Mutating a minibinder against a bacterial Apea-like HEPN domain-containing protein

The target was an Apea-like HEPN domain-containing protein from bacteria, possibly a single domain of it.

Target sequence: MVEKPKSASEAWLEARAPGFQDLPNDDRRAIFDFAFLWSLFEAEIMEANARVDRITEKVDAWAGSDMLGADLYDAELAYFRDRYFANGELTYHYPFLDLRKYDHPDLVEAVIRGANNDPRDRILTLLMIVWRLRNNLFHGAKWAYQIKGQRDNFTQANAVLMRVLERHGGLA

Starting binder sequence: SSPAERILRALLRNLARLRKRLQDMKKNGDDDDDEYDDLKDDFKNAFNAVAYFLEQNGGFSNPDAVAAIIAALAAI

Predicted complex (target, then binder):
Amino acid sequence: MVEKPKSASEAWLEARAPGFQDLPNDDRRAIFDFAFLWSLFEAEIMEANARVDRITEKVDAWAGSDMLGADLYDAELAYFRDRYFANGELTYHYPFLDLRKYDHPDLVEAVIRGANNDPRDRILTLLMIVWRLRNNLFHGAKWAYQIKGQRDNFTQANAVLMRVLERHGGLA
Amino acid sequence: SSPAERILRALLRNLARLRKRLQDMKKNGDDDDDEYDDLKDDFKNAFNAVAYFLEQNGGFSNPDAVAAIIAALAAI
């Protein structure tokens, strides 16, 4: 089978970003799709202001107009719950979200543990996870090796973003 | 307009809004703020999203892409 040629940006990254060359193509694709979908989410949903306060504001507006559709996200929530909470304990993976004090950390933990199943809080938790994945991707000094092996995280985050865009975006 | 044209127009409008916000923060002396650095990263990503979408849709040889760019520039 003939592999696709590497893009100039991929060749550049392989030469300069330690660990990038070890990312499988499927991992690279999930990451690149995430960067694109984040920008589209920012454009269509957050009006170029995709920060925690605005995300919280939008989720509350959806709750207030009965437009949450929280059950549509059950598969993605189940994935993140299984990744971050197992055997009655937060897993080894959970600290790597690196939730800051303004990222609703207590709410996220309660939802992940299954102690909080409120529809509004479930959606906000998913978007906080997406927000942390965005920050870890865009701001991490250890970009390449911190995101190694995270294809499934980005695949699930991409699903959350696509559902939000489908339900609340103006593209349809 | 086509779905591709609508997406491109949304991405270009987002890029213009991010640029405006960066300019405003710099004018106000807020360009040492963590929010400013955060916004610069979103701007770089938004620029790359436009470039990626153009590449997938025939680049500047696509008349819908050219029309969307001209419309976005006219709106500034």

All structures and outcomes here were predicted by computation, and none was checked in an experiment.

1. The first mutant carried Arg17→Glu + Arg21→Met in helix 1 of the binder, along with Leu39→Asn in helix 2. The starting design had no reliable placement on the target, so the old residues had no contacts to assign. The mutant ranked lower, and the start remained the parent sequence, meaning the best design so far and the basis for the next mutant. The new model was also uncertain and offered no structural explanation.

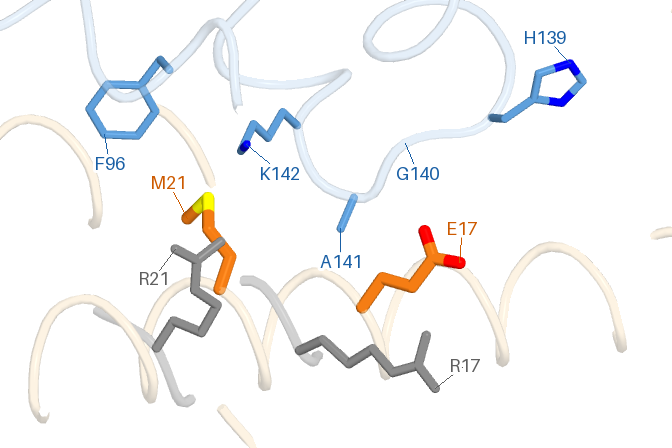
Arg17→Glu + Arg21→Met near target Phe96, His139, Gly140, Ala141 and Lys142, with the old binder laid onto the new pose (old side chains gray, new ones orange, target residues blue). Dashes in these pictures mark polar contacts in a single prediction; the text goes by what most predictions agree on, which may be fewer bonds.

2. Leu11→Trp + Leu39→Trp + Asn45→Met put larger hydrophobic side chains on binder helices 1 and 2, again at positions with no known target partners. The calculation disfavored the combination, and it was dropped. The added bulk did not produce a defined binding mode, and the three effects could not be separated.

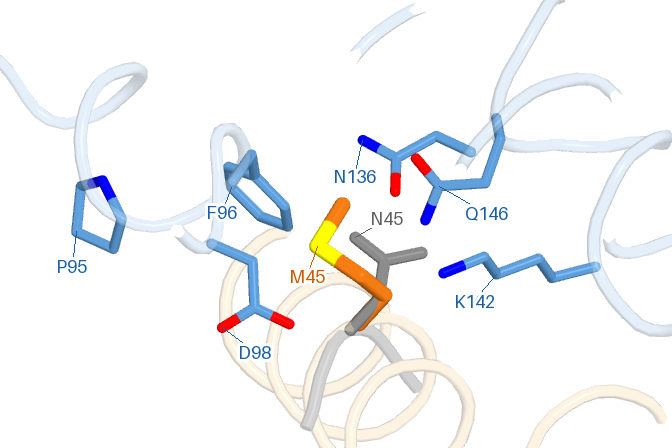
Asn45→Met near target Pro95, Phe96, Asp98, Asn136, Lys142 and Gln146, with the old binder laid onto the new pose.

3. Asp41→Leu replaced a carboxylate on binder helix 2, which had no assignable contacts, with a nonpolar group of similar size. Predicted affinity was much higher, and this mutant became the parent sequence. The binder now took up a well-defined position, with Leu41 resting against target Phe138 and His139. Leucine can cover aromatic rings without the cost of stripping water from a charge, and it also forms helices more readily than aspartate. Both properties probably helped.

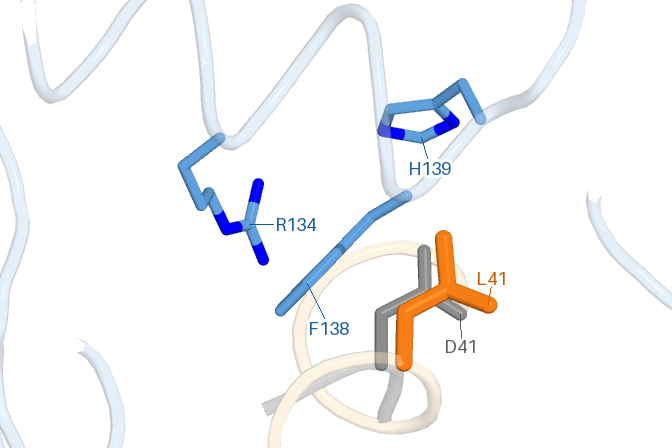
Asp41→Leu with target Arg134, Phe138 and His139.

4. Asp38→Asn + Ala51→Leu + Glu55→Asp all fell on binder helix 2. Asp38 had formed salt bridges with target Arg51 and Arg134, a backbone hydrogen bond with Arg134, and both a hydrogen bond and packing contact with His139. Ala51 had no consistent partner, and Glu55 only grazed target Ser7. This mutant ranked far lower and was discarded. Its position on the target became uncertain. Neutralizing an aspartate beside two arginines was a plausible cause, but the other two mutations could also have contributed.

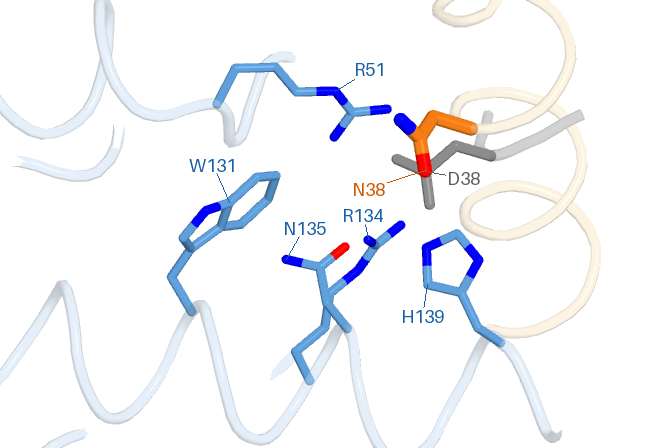
Asp38→Asn with target Arg51, Trp131, Arg134, Asn135 and His139.

5. Ile70→Lys introduced a charge on binder helix 3, where the isoleucine made no lasting contact with the target. Predicted affinity was lower, so the parent sequence stayed. Lys70 did not engage the target either. Elsewhere, binder Arg13 gained a salt bridge with target Glu44, while binder Arg6 lost a hydrogen bond to the backbone of target Leu171. The effect was presumably indirect, and these shifts did not clearly explain it.

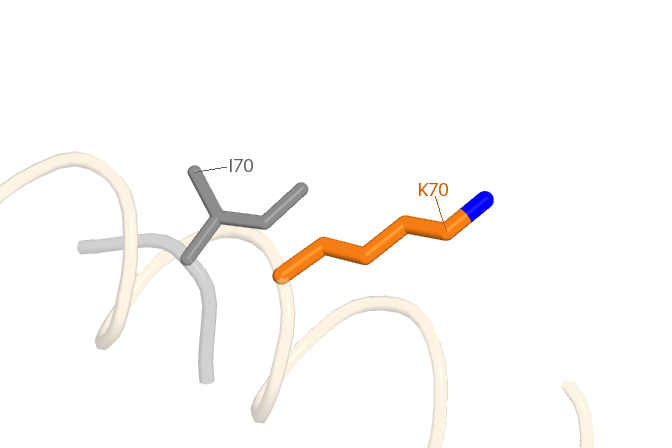
Ile70→Lys, with no target residue near enough to be drawn.

6. Asp38→Pro changed the helix 2 aspartate that paired with target Arg51 and Arg134 and hydrogen-bonded to His139. It was strongly disfavored by the calculation and was not kept. The binder could no longer be placed reliably. Proline has no charge to offer the arginines and no amide hydrogen to donate within a helix, so the loss may have been electrostatic, structural or both.

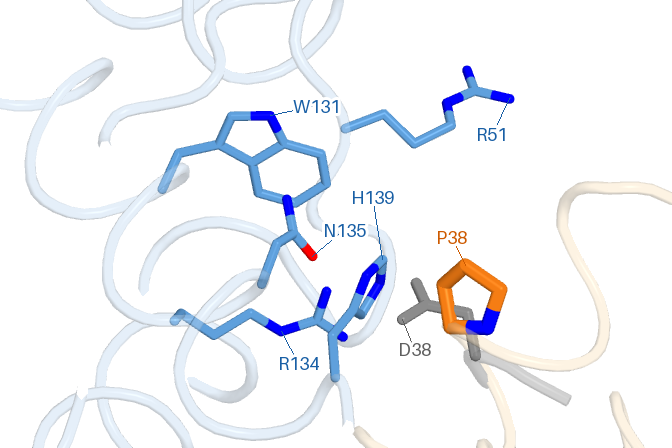
Asp38→Pro with target Arg51, Trp131, Arg134, Asn135 and His139.

7. In Asn14→Leu, the original helix 1 residue had hydrogen-bonded to target Glu42 and lain against Glu42 and Ala43. The mutant ranked lower, and Asn14 was retained. Leu14 touched target Ser39, Glu42, Ala43 and Ala48 but could not supply the hydrogen bond. Its neighbors shifted too: binder Leu11 and Asn45 picked up contacts with target Ser39, and binder Arg17 hydrogen-bonded to the backbone of target Glu47. Meanwhile, binder Leu18 came away from target Glu42 and Ala48, and binder Arg21 stopped packing against target Asn49. The new contacts apparently did not repay the loss of a polar match and of packing farther along the helix.

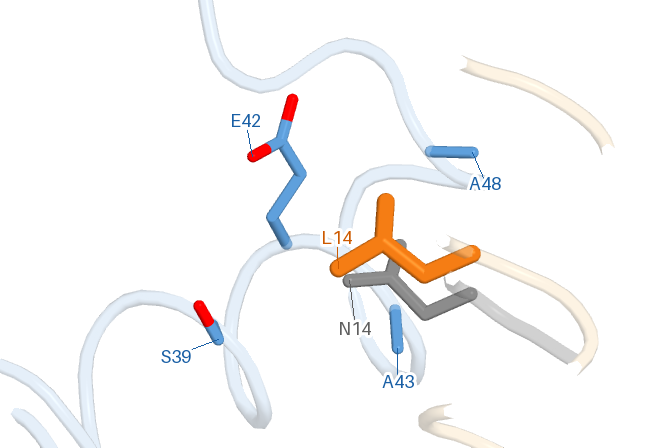
Asn14→Leu with target Ser39, Glu42, Ala43 and Ala48.

8. Leu11→Tyr altered a helix 1 residue that sat against target Phe36 and Leu40. Predicted affinity came out far lower, and the leucine stayed. No dependable binding mode remained. This hydrophobic patch may have lacked room for a longer, rigid ring, or a partner for its hydroxyl group.

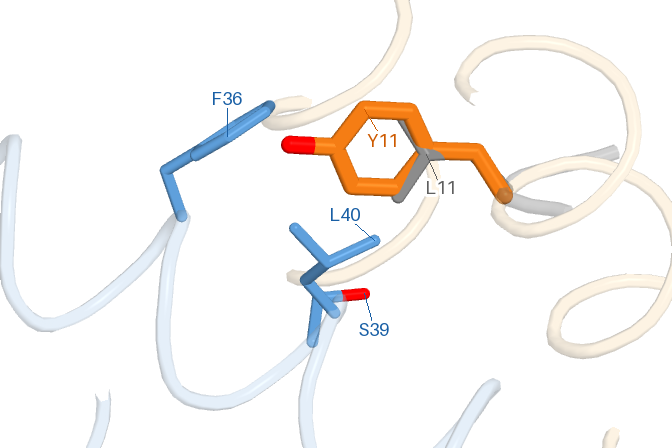
Leu11→Tyr with target Phe36, Ser39 and Leu40, with the mutant laid onto the earlier design's pose.

9. Arg17→Tyr + Leu41→Pro + Asp42→Glu spanned binder helices 1 and 2. Arg17 had touched target Ala48, and Leu41 had covered target Phe138 and His139. Asp42 had hydrogen-bonded to target Trp38 and formed salt bridges with Arg51 and Arg134, while lying against the target's similarly charged Glu42. The calculation heavily disfavored this set, and it was abandoned. The complex lost its defined arrangement. A proline within helix 2, at the position where leucine had helped so much, was the leading suspect, although none of the three mutations was tested alone.

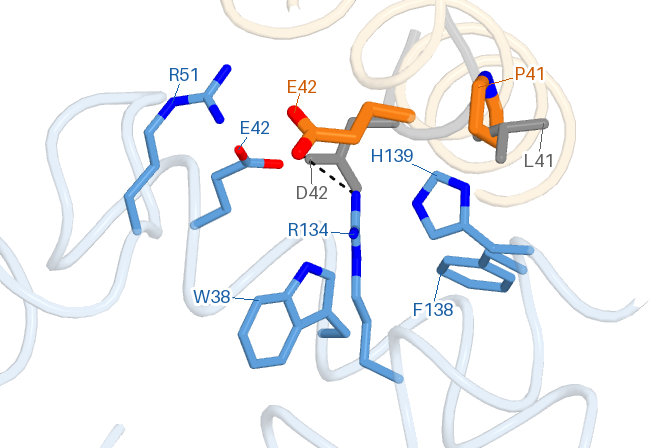
Leu41→Pro + Asp42→Glu with target Trp38, Glu42, Arg51, Arg134, Phe138 and His139.

10. Arg21→Phe replaced a helix 1 residue that reached a target loop, hydrogen-bonding to the backbone of Ala48 and to Asn49, which it also leaned on. The mutant ranked far below the parent sequence and was set aside. It had no trustworthy docked position. The loop's polar groups probably suited a flexible hydrogen-bond donor better than a phenyl ring.

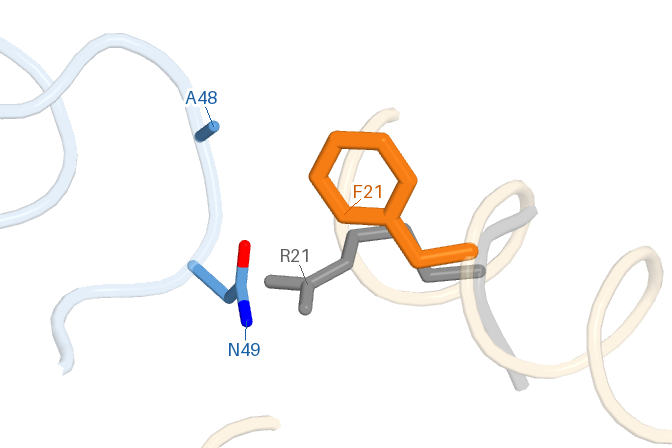
Arg21→Phe with target Ala48 and Asn49.

11. Ala46→Val added two methyl groups to a helix 2 residue that only brushed target Ser39. Predicted affinity was much lower, so alanine was kept. The model no longer settled on a binding mode. There may have been little spare room at this position, and a β-branched side chain is also less comfortable in a helix. A light contact did not mean that the position was free to vary.

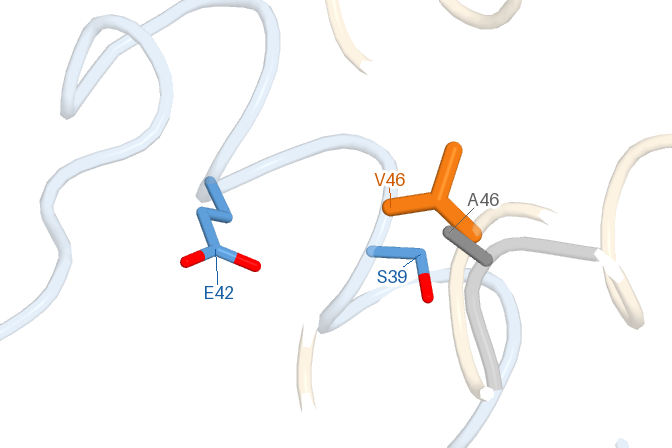
Ala46→Val with target Ser39 and Glu42.

12. Asn48→Leu exchanged a helix 2 amide, which lay against target Ser9 and Trp12, for a hydrocarbon. This mutant ranked much lower and was not carried forward. Its placement was too uncertain to read new contacts. The site may have preferred the flat, polar amide next to the serine, even with a tryptophan nearby.

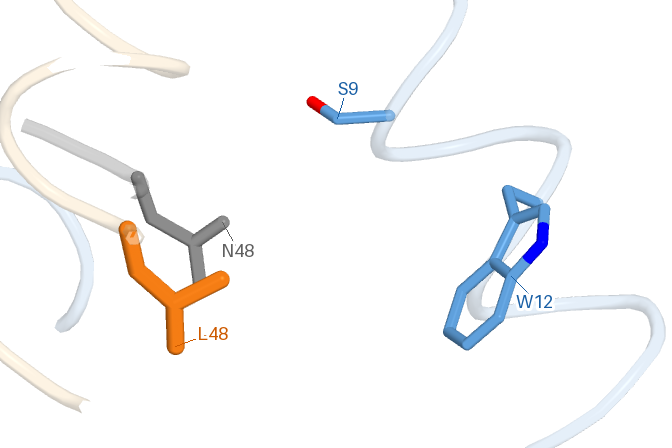
Asn48→Leu with target Ser9 and Trp12.

13. Lys44→Glu reversed a charge on binder helix 2, where the lysine had rested on target Trp12, close to the positive charge of target Arg16. The calculation favored the mutation, and it joined Leu41 in the parent sequence. Glu44 kept the packing against Trp12 and added a hydrogen bond to it. The gain likely came from that bond and from replacing repulsion near Arg16 with a complementary charge.

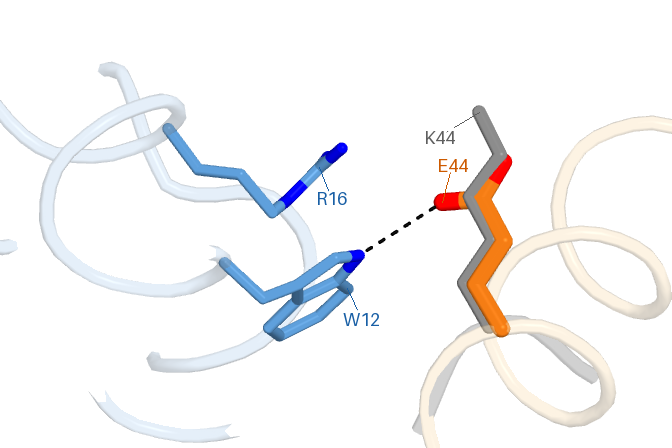
Lys44→Glu with target Trp12 and Arg16.

14. Tyr52→Arg changed a helix 2 aromatic residue that lay against target Phe36. Predicted affinity was far lower, and the tyrosine remained. Arg52 formed a salt bridge with target Asp33, touched Phe32 and hydrogen-bonded to its backbone, but it also approached the positive charge of target Arg29 and left Phe36. Elsewhere, binder Glu44 lost its packing with target Trp12, binder Asn48 its packing with target Ser9, and binder Arg6 its hydrogen bond to the backbone of target Leu171. The new polar interactions seemed a poor trade for aromatic packing and the fit of the rest of the helix.

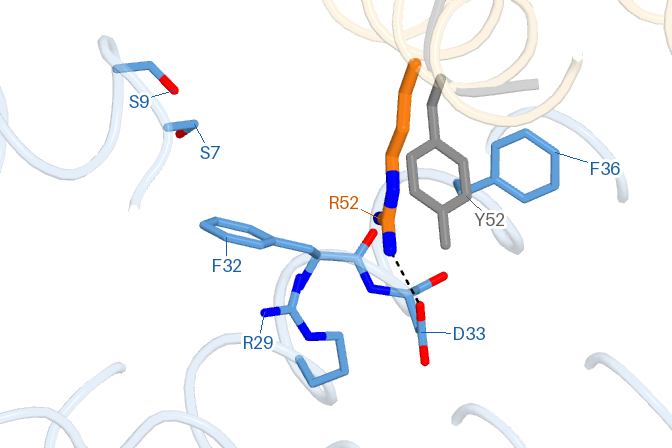
Tyr52→Arg with target Ser7, Ser9, Arg29, Phe32, Asp33 and Phe36.

15. Ser61→Arg + Ile70→Lys + Leu73→Val changed one binder loop residue and two on helix 3, none in regular contact with the target. The mutant ranked higher, and all three mutations entered the parent sequence. The new residues also stayed out of the interface, so contacts did not explain the gain. Ile70→Lys alone had ranked lower in mutant 5, on an earlier parent sequence, which suggested that its effect either depended on context or was outweighed here.

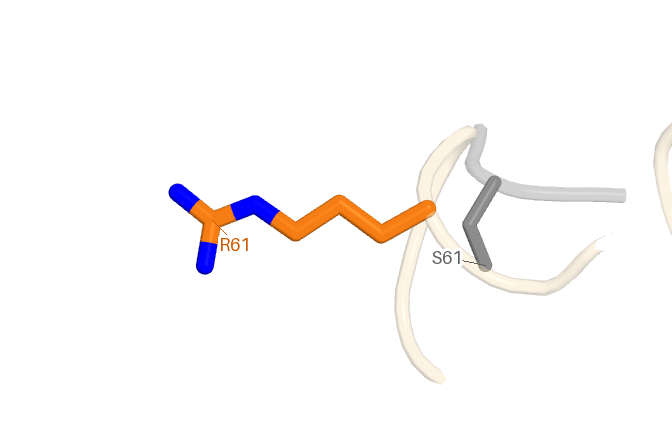
Ser61→Arg, with no target residue near enough to be drawn.

16. Glu55→Asp shortened a helix 2 side chain that made only glancing contact with target Ser7. The calculation strongly disfavored it, leaving the parent sequence unchanged. Asp55 had no persistent target partner, but losing so faint a contact hardly accounted for the size of the drop. Aspartate's weaker helix propensity was one possible reason. The same mutation had been part of mutant 4, a further reason not to assign that result to Asp38→Asn alone.

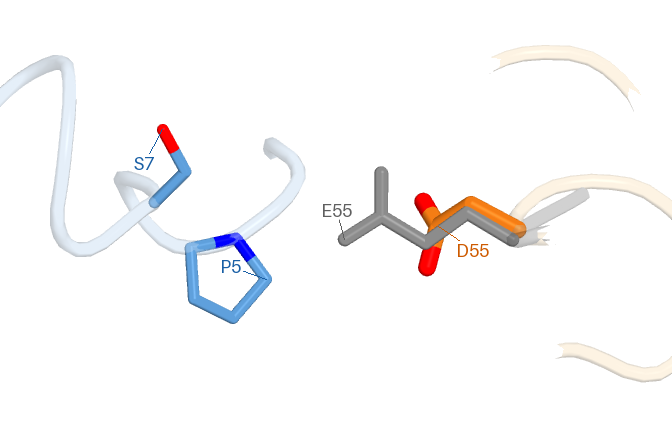
Glu55→Asp with target Pro5 and Ser7.

17. Pro3→Met + Asp38→Asn + Asn45→Ile combined one mutation on binder helix 1 with two on helix 2. Pro3 had no stable target contact, while Asp38 engaged target Arg51, Arg134 and His139. Asn45 had nestled among target Trp12, Ala35 and Phe138 and hydrogen-bonded to the Ala35 backbone. The mutant ranked far lower and was dropped. No reliable arrangement of the complex emerged. Losing the charge at position 38 or the hydrogen-bonding amide at position 45 could have been responsible, but the combination isolated neither.

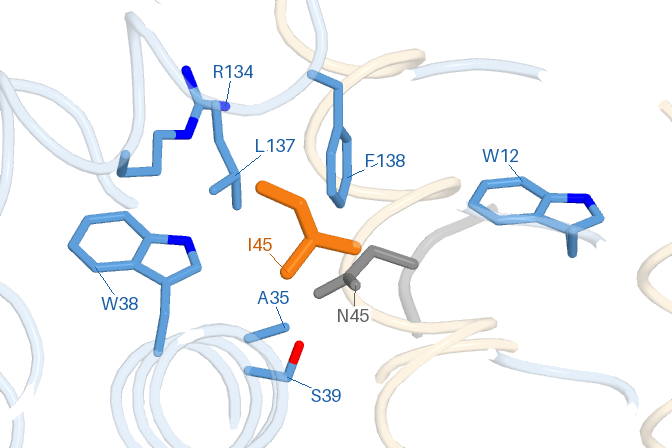
Asn45→Ile with target Trp12, Ala35, Trp38, Ser39, Arg134, Leu137 and Phe138.

The best design overall was mutant 15, which differed from the start by Asp41→Leu + Lys44→Glu + Ser61→Arg + Ile70→Lys + Leu73→Val. It ranked far higher than the starting design, and its interface was predicted with confidence.

Final binder sequence: SSPAERILRALLRNLARLRKRLQDMKKNGDDDDDEYDDLKLDFENAFNAVAYFLEQNGGFRNPDAVAAIKAAVAAI

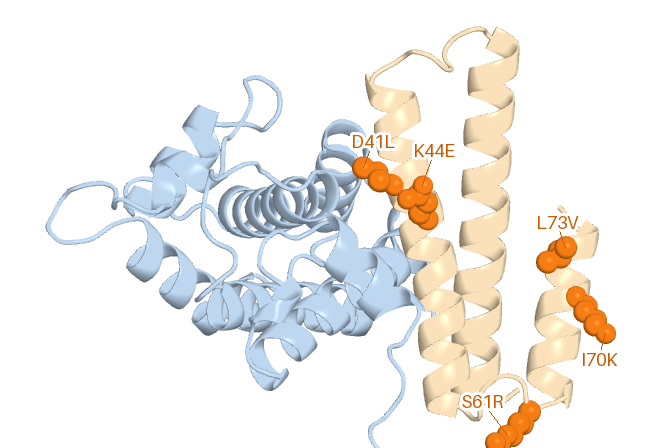
The whole final complex, with the target pale blue, the binder pale orange and the side chains that differ from the start as orange spheres.

Taken together, the predictions favored a binder whose helix 2 placed acidic side chains by the target's arginines and nonpolar ones on its aromatic rings. Leucine at binder position 41, against target Phe138 and His139, gave the largest gain. Around it, binder Asp38 and Asp42 paired with target Arg51 and Arg134. Binder Glu44 hydrogen-bonded to target Trp12 and, in the final model, formed a salt bridge with Arg16. Target Phe36 was the center of a second hydrophobic patch, covered by binder Leu11, Ala49, Tyr52 and Phe53.

The predictions also favored keeping several polar binder residues: Asn14 by target Glu42, Arg21 at the target's Ala48 and Asn49 loop, and Asn48 by target Ser9 and Trp12. A hydrophobic replacement lowered predicted affinity at each. Binder Asp42 and Asn45 looked well matched too, although they were only ever mutated alongside other residues.

The choices to avoid, by these calculations, were proline in the contacting stretch of helix 2, aspartate at binder position 41, lysine at 44, arginine at 52, and the extra bulk of tyrosine at 11 or valine at 46. Glutamate was also strongly favored over aspartate at binder position 55, for reasons the contacts did not reveal.